# Mutating a minibinder against an archaeal lipoate-protein ligase

The target is an archaeal lipoate-protein ligase, or possibly one domain of it: MHTQAMEKVEGGKLLVIKVDFGDKIEKVDITGDFFAHPEESIKEIEKRLAGIKKDFDEKEIAEELQKVIAEKGYQLIGLDAAAIARVLKKAVDQK

The starting design is a 63-residue minibinder: MIVKIIKKGKKYSIRFQRPDGISWASRRRYDSLEDALKIVKSAIKDFKKTLGYTDFEIELVEQ

In silico complex, binder last:
């Protein structure tokens, strides 16, 4: 399956998540109107989401991502772990 | 904080940069300066809220 979902988050900015999945998430592409430091942070988050079961618990994934962001010192401006988990769930729940 | 709007070809990217070299890069590129400035205006609010920065200086850079 290849799907995507989008959401206008705080400030009217765009978040778009594209996902390839079967029983598990295979690939995630996170883009939008946000800012990231370091430059590799988003790619590392995308990699961390690969391998998760498609019927994951949204809150659980949000908490896991927040731990990763804190541990690695990633700074995401205009995006947070809750928004990523929410839009990812929306994407995998589509047809 | 310096906000760089970087024109490369027909596209614009955005980078928020501290004097010590730490920076936050936009994930997207934009089709016009007007679009980029709109995002900068919104992002300044996010930087104030998230990191507490209060002073921003916008610079247009062509590459």
């Amino acid at each position: 399956m290849h799907t995507q979902a989008m959401e206008k988050v705080e400030g009217g900015k765009l978040l778009v998540i594209k996902v390839d999945f079967g029983d598990k998430i295979e690939k995630v592409d996170i883009t939008g109107d946000f800012f990231a430091h370091p430059e590799e942070s988003i790619k590392e988050i995308e990699k961390r989401l690969a391998g998760i079961k498609k019927d994951f618990d949204e809150k659980e994934i949000a908490e896991e991502l927040q731990k990763v962001i804190a541990e690695k010192g990633y700074q995401l401006i205009g995006l947070d772990a809750a928004a990523i988990a929410r839009v990812l769930k929306k994407a995998v729940d589509q047809k | 904080m310096i906000v760089k709007i970087i024109k490369k070809g027909k596209k614009y990217s955005i980078r928020f940069q501290r004097p010590d070299g730490i920076s936050w890069a936009s994930r997207r590129r934009y089709d016009s300066l007007e679009d980029a400035l709109k995002i900068v205006k919104s992002a300044i609010k996010d930087f104030k809220k998230t990191l507490g920065y209060t002073d921003f200086e916008i610079e247009l850079v062509e590459q």

Every structure and outcome here is computed, and none comes from a binding measurement.

The binder's third strand and the loop after it run along the target, pairing backbone to backbone with target Ala36 and Phe34. Binder Ile14, Phe16, Ser26, Ile39, Ala43 and Phe47 surround target Phe35. The binder's helix also covers target Ile77 and forms salt bridges with target Lys13 and Glu10.

## R15L and I22R

Binder Arg15, on the second strand, forms a salt bridge with target Glu39, and Ile22, on the third, rests against target His37. What do R15L and I22R do to binding?

Nothing notable is predicted, and neither is kept. Leu15 makes no lasting contact, while Arg22 still lies against His37. The salt bridge seems dispensable, unless one mutation offsets the other.

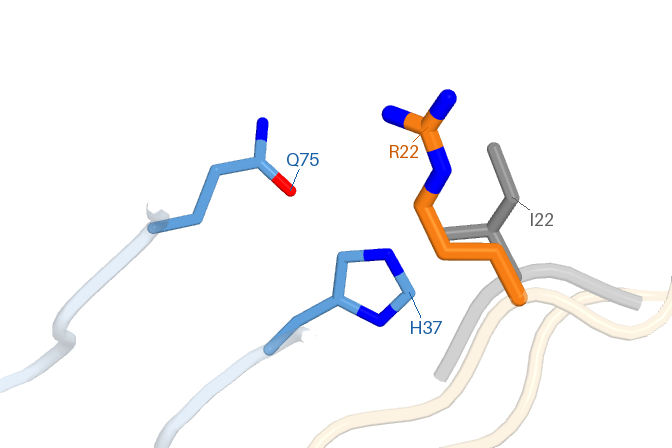
I22R near target His37 and Gln75, with the old side chain gray, the new one orange and the target's residues blue. Here and below, any dashes link polar atoms that lie close in one sampled model; the discussion ignores those that don't recur across predictions.

## K49R

Lys49, on the binder's helix, pairs with target Glu10. Is the K49R variant better, worse or the same?

About the same in the prediction, so lysine stays. Arginine retains the positive charge but does not settle on the target, suggesting that this charge pair contributes little.

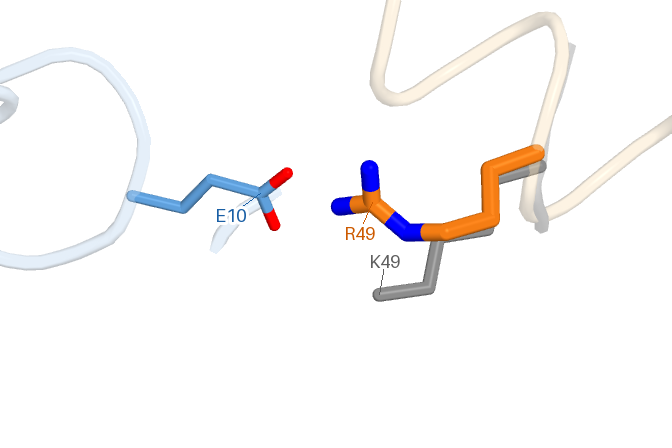
K49R beside target Glu10.

## W24N and S26Y

On the binder's third strand, Trp24 lies against target Ala36, His37 and Gln75, hydrogen bonding to the last. Ser26 touches target Phe35. How does binding shift, if at all, with W24N and S26Y?

It is predicted to shift downward, and both are dropped. Asn24 touches Phe35 and bonds to the Ala36 backbone, while Tyr26 spreads over target Asp33 to Phe35. Binder Arg18 finds Phe35 and Gln75, but binder Ile14, Arg15 and Ser23 lose their contacts. Removing the broad indole or adding bulk at 26 may unsettle the sheet.

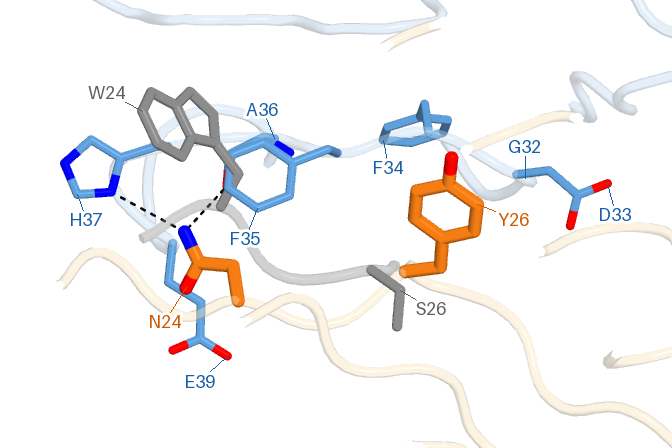
W24N and S26Y along target Gly32 to His37 and Glu39.

## A25S and A43F

Binder Ala25 pairs with the backbone of target Ala36, and Ala43, on the helix, touches target Phe35. Are A25S and A43F worth making?

Not for binding, as little change is expected, and neither is kept. Ser25 preserves the pairing. Phe43 reaches target Lys13, Asp33 to Phe35, Ile77 and Gly78, but binder Arg27 loses its backbone bond to Phe34. The extra packing may be offset by strain nearby.

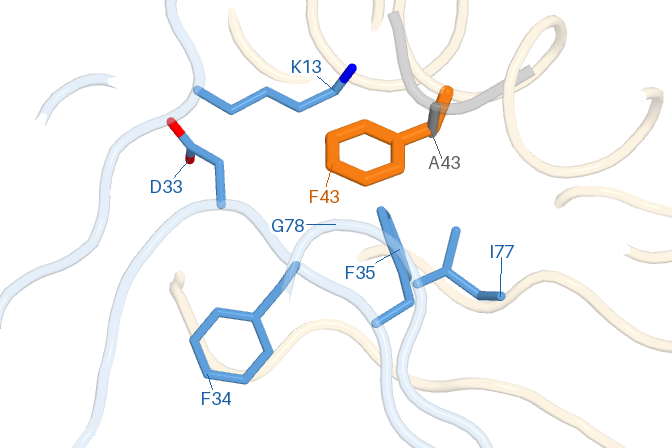
A43F among target Lys13, Asp33, Phe34, Phe35, Ile77 and Gly78.

## K4L and K49E

Lys4, on the binder's first strand, has no regular target contact, while Lys49 pairs with target Glu10. Which way does affinity move with K4L and K49E?

Predicted affinity stays about where it is, and both lysines remain. Neither new residue engages the target, though binder Ala25 now touches target Glu39. Tolerance of a reversed charge again suggests that position 49 matters little.

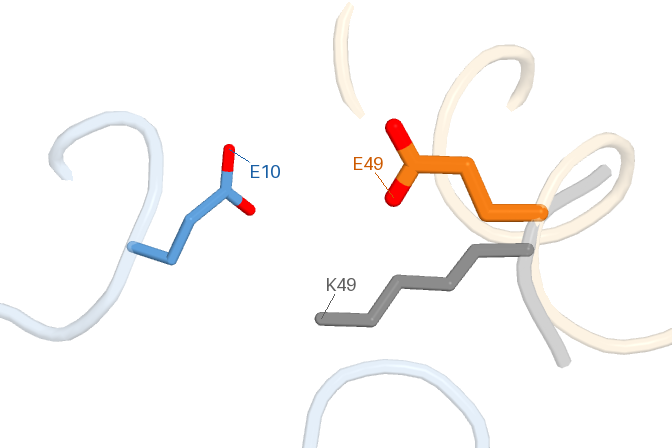
K49E beside target Glu10.

## A25E and Y30N

Binder Ala25 pairs with target Ala36. Tyr30, in the binder's loop, leans on target Asp33 and hydrogen bonds to it. What do A25E and Y30N do to binding?

They weaken predicted binding greatly and are discarded. Glu25 keeps the backbone pairing, but Asn30 lets go of the target. Binder Arg15 loses target Glu39, and Arg27 loses its Thr31 contact and Phe34 backbone bond. An acid near Glu39 and a loosened loop could both contribute.

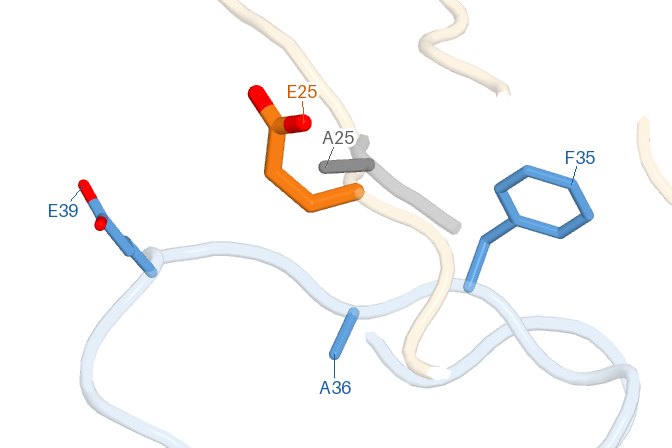
A25E near target Phe35, Ala36 and Glu39.

## F16H and S26D

Phe16 and Ser26, on neighboring binder strands, both touch target Phe35. Is the variant with F16H and S26D better, worse or the same?

Far worse in the prediction, and it is set aside. The complex cannot be modelled reliably, so its contacts are unknown. Plausibly, a more polar ring and a charge make poor neighbors for Phe35, since burying them costs their bonds to water.

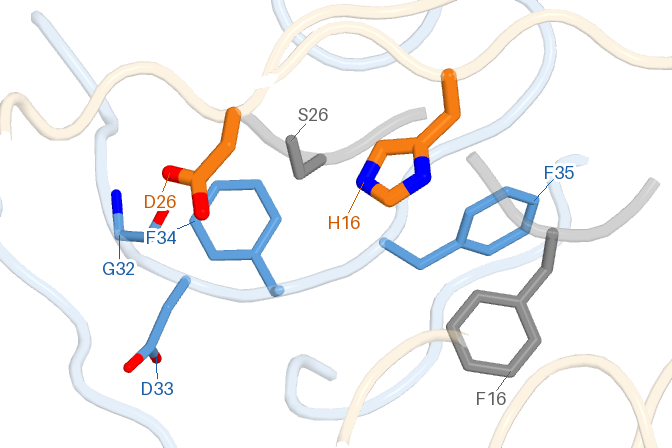
F16H and S26D with target Gly32 to Phe35.

## L51I

Leu51, on the binder's helix, rests on target Ile77. How does binding shift with L51I?

No real shift is predicted, and leucine stays. Isoleucine touches Ile77 too, probably because it offers an equally large hydrophobic side chain.

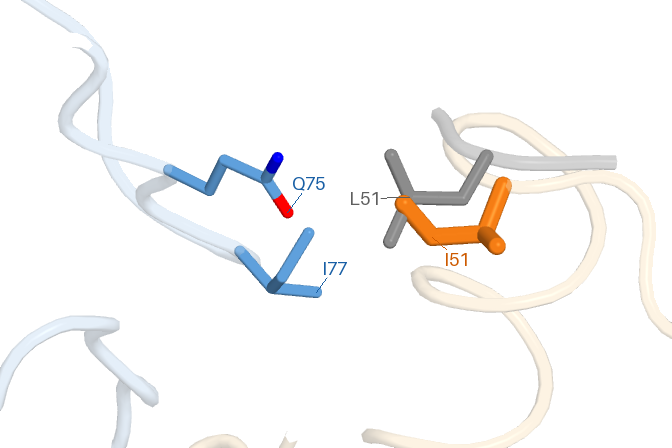
L51I near target Gln75 and Ile77.

## I39F

Ile39, on the binder's helix, sits against target Asp33 and Phe35. Is I39F worth making?

Probably not: predicted binding falls sharply, so isoleucine remains. No dependable binding arrangement emerges. The rigid ring may be too large for this space, crowding either Phe35 or the binder's own core.

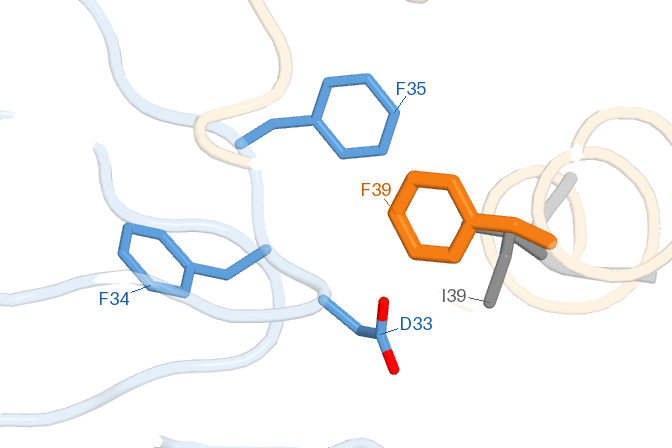
I39F near target Asp33, Phe34 and Phe35.

## L51V

Binder Leu51 lies against target Ile77. Which way does affinity move with L51V?

Hardly anywhere in the prediction, and the mutation is not kept. The shorter valine only grazes Ile77, so close packing from this position appears optional.

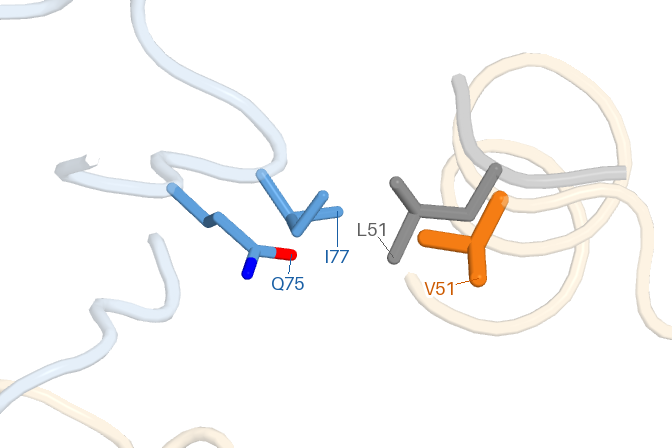
L51V near target Gln75 and Ile77.

## Y30N and T50L

Binder Tyr30 hydrogen bonds to target Asp33 and lies against it, while Thr50, on the helix, touches target Ile77. What do Y30N and T50L do to binding?

They weaken predicted binding, and both are dropped. Asn30 is disengaged and Leu50 only brushes Ile77. Binder Arg28 leans on Asp33, while Arg27 loses its Thr31 contact and Phe34 backbone bond. The same loop changes accompany the earlier Y30N variant, hinting that tyrosine steadies the loop, though Y30N is never tested alone.

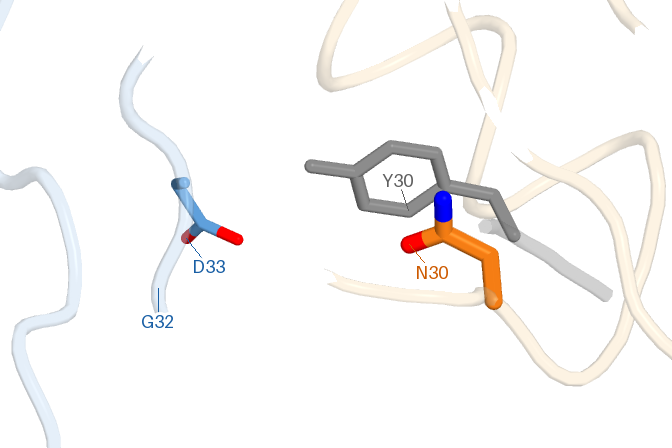
Y30N near target Gly32 and Asp33.

## K49Q

Binder Lys49 makes its salt bridge with target Glu10. Is the K49Q variant better, worse or the same?

Much the same in the prediction, so the starting design is still the best design so far. Glutamine finds no stable partner. With positive, negative and neutral replacements all tolerated, this bridge is probably too exposed to water to add much.

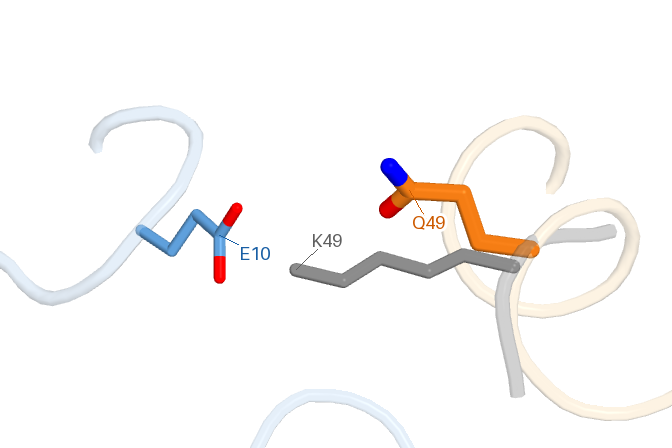
K49Q beside target Glu10.

## S23T and T50E

Ser23, on the binder's third strand, makes a backbone hydrogen bond to target His37, and Thr50 touches target Ile77. How does binding shift with S23T and T50E?

It is predicted to shift upward, and both are carried forward. Thr23 keeps the His37 bond. Glu50 still lies against Ile77 and adds a hydrogen bond to the backbone of target Gly78, which leucine cannot offer from its side chain. That bond may help, as may threonine's preference for strands, but their shares cannot be separated.

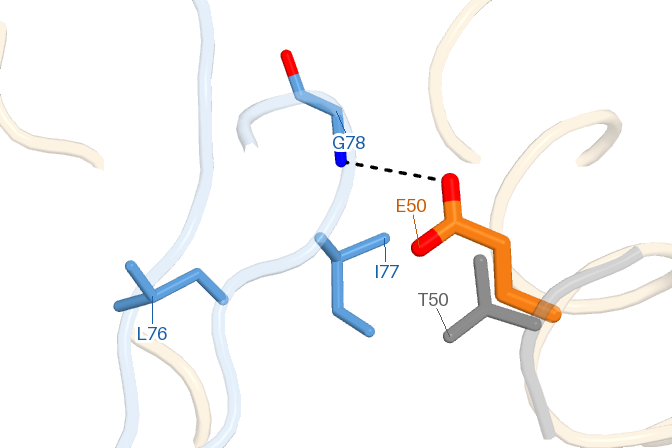
T50E beside target Leu76, Ile77 and Gly78.

## R27L

In the best design so far, the binder's loop residue Arg27 touches target Phe34 and Ile42, bonds to the backbones of target Ile30 and Phe34, and forms a salt bridge with target Glu46. Is R27L worth making?

Probably, yes. A gain in binding is predicted, and leucine is kept. It gives up the Ile30 bond and the salt bridge, holds the Phe34 pairing, and nestles against target Thr31, Phe34, Phe35 and Ile42. This largely hydrophobic patch seems to suit a compact nonpolar side chain better than a long charged one.

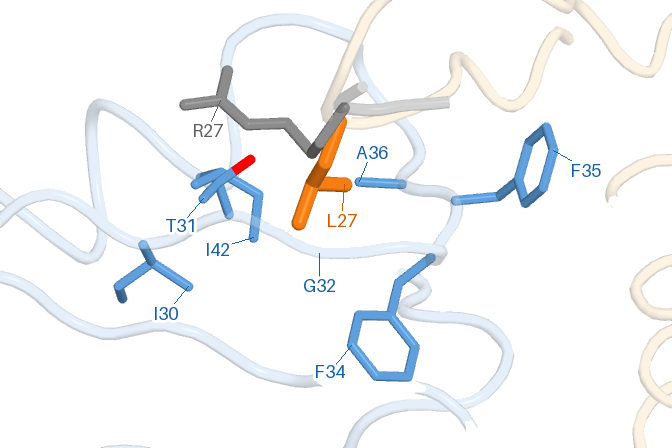
R27L among target Ile30, Thr31, Gly32, Phe34, Phe35, Ala36 and Ile42.

## A25V and S42V

Binder Ala25 pairs with target Ala36 and now touches target Glu39. Ser42, on the binder's helix, hydrogen bonds to target Lys13. Which way does affinity move with A25V and S42V?

Upward in the prediction, and both join the best design so far. Val25 keeps alanine's contacts, Val42 rests against Lys13 instead of bonding to it, and binder Leu27 gains a backbone bond to target Thr31. Valine may firm up the strand at 25 or cover lysine's hydrocarbon stem at 42, but neither is tested alone.

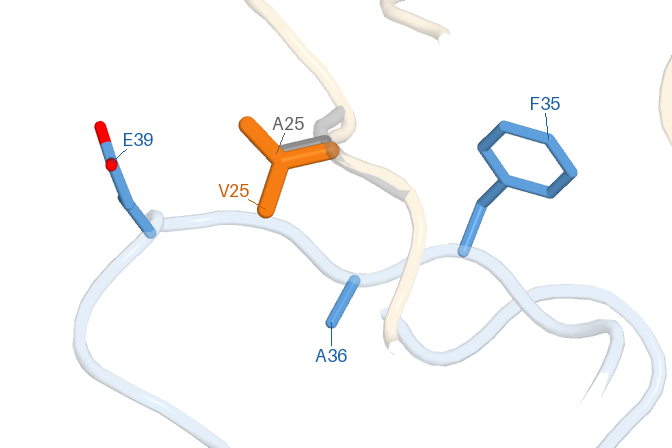
A25V near target Phe35, Ala36 and Glu39.

## Y30W and F47R

Binder Tyr30 hydrogen bonds to target Asp33, and Phe47, on the helix, spans target Phe35 and Ile77. What do Y30W and F47R do to binding?

They weaken predicted binding severely and are discarded. Trp30 scarcely meets Asp33, and Arg47 leaves Phe35 and only skims Ile77. Along the binder's helix, Val42 loses target Lys13, Lys49 loses Glu10 and Glu50 loses Ile77. A charge between hydrophobic residues probably loosens the helix's hold, and losing tyrosine's hydroxyl may add to the cost.

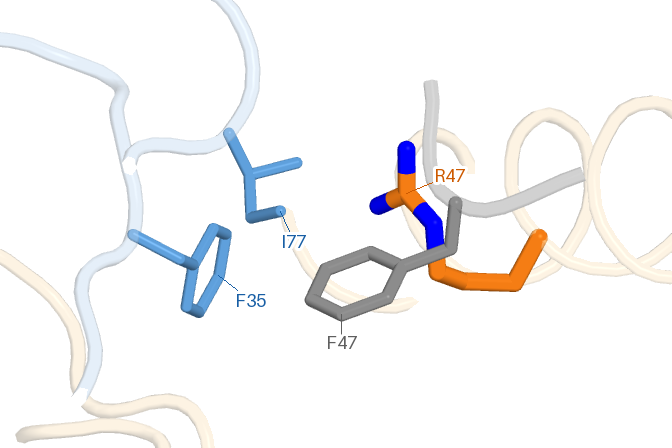
F47R near target Phe35 and Ile77.

## R15Q and L27Q

Binder Arg15 pairs with target Glu39, while Leu27 fills the patch formed by target Thr31, Phe34, Phe35 and Ile42. Is the variant with R15Q and L27Q better, worse or the same?

Much worse in the prediction, so neither is kept. Gln15 is disengaged. Gln27 makes backbone bonds to target Gly32 and Phe34 and touches Phe34, Ala36 and Ile42, but loses Thr31 and Phe35. Since an earlier variant tolerates losing Arg15, a polar group at 27 is the likelier cause.

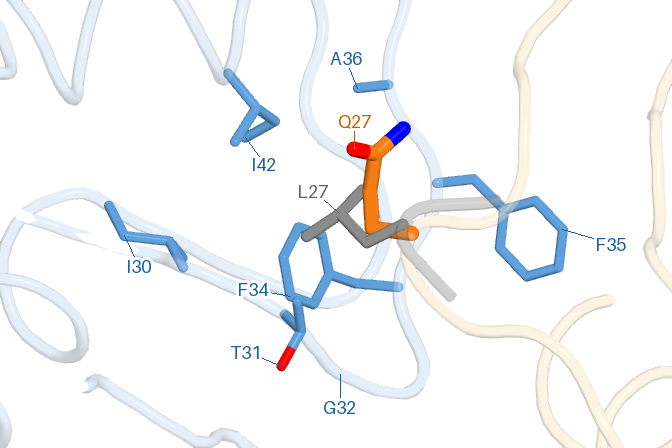
L27Q among target Ile30, Thr31, Gly32, Phe34, Phe35, Ala36 and Ile42.

## I22V and L27R

Binder Ile22 touches target His37. Leu27 occupies its hydrophobic patch and makes backbone bonds to target Thr31 and Phe34. How does binding shift with I22V and L27R?

It is predicted to drop steeply, and both are rejected. Val22 still touches His37. Arg27 forms salt bridges with target Asp29 and Glu46 and bonds to the Ile30 backbone, but loses Phe35 and both of leucine's backbone bonds. Charge pairs seem a poor trade for leucine's fit, consistent with the R27L trial, though I22V may share the cost.

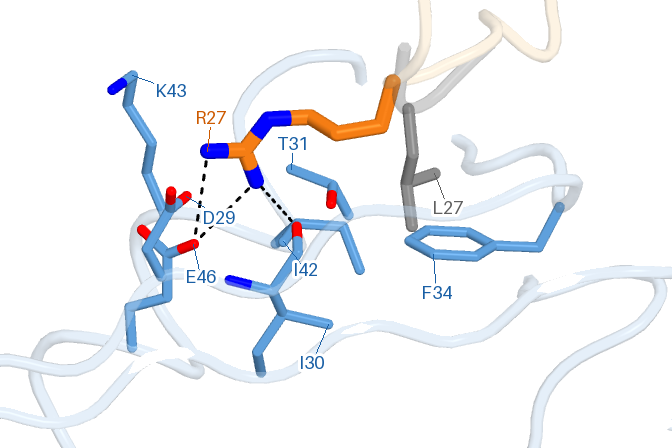
L27R among target Asp29, Ile30, Thr31, Phe34, Ile42, Lys43 and Glu46.

## The final design

The best design overall carries S23T, A25V, R27L, S42V and T50E: MIVKIIKKGKKYSIRFQRPDGITWVSLRRYDSLEDALKIVKVAIKDFKKELGYTDFEIELVEQ

It is predicted to bind far better than the starting design, and its interface is modelled with confidence.

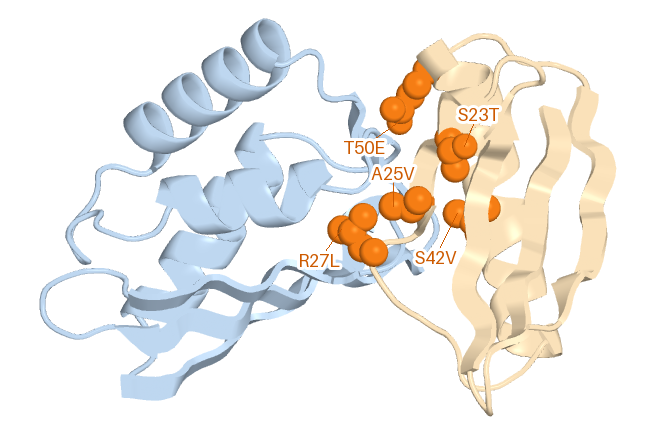
The final complex, with the target pale blue, the binder pale orange and the side chains that differ from the start as orange spheres.

## What does this target want from a binder?

The predictions favor a strand paired with the target's backbone and a close, largely hydrophobic fit around target Phe35 and Ile77. The clearest evidence from single mutations supports leucine at binder position 27 and isoleucine rather than phenylalanine at 39.

Paired mutations point less firmly to keeping binder Phe16, Trp24 and Phe47 aromatic, Ser26 small and uncharged, and Tyr30 bonded to target Asp33. They also favor Thr23 together with Glu50, which reaches the target's Gly78 backbone, and Val25 together with Val42.

Binder position 49 tolerates any charge tried, and 51 accepts leucine, isoleucine or valine. The predictions argue against polar or charged side chains at 27, charges beside target Phe35, and probably an acid at 25. Extra salt bridges or wider contact do not by themselves bring a predicted gain.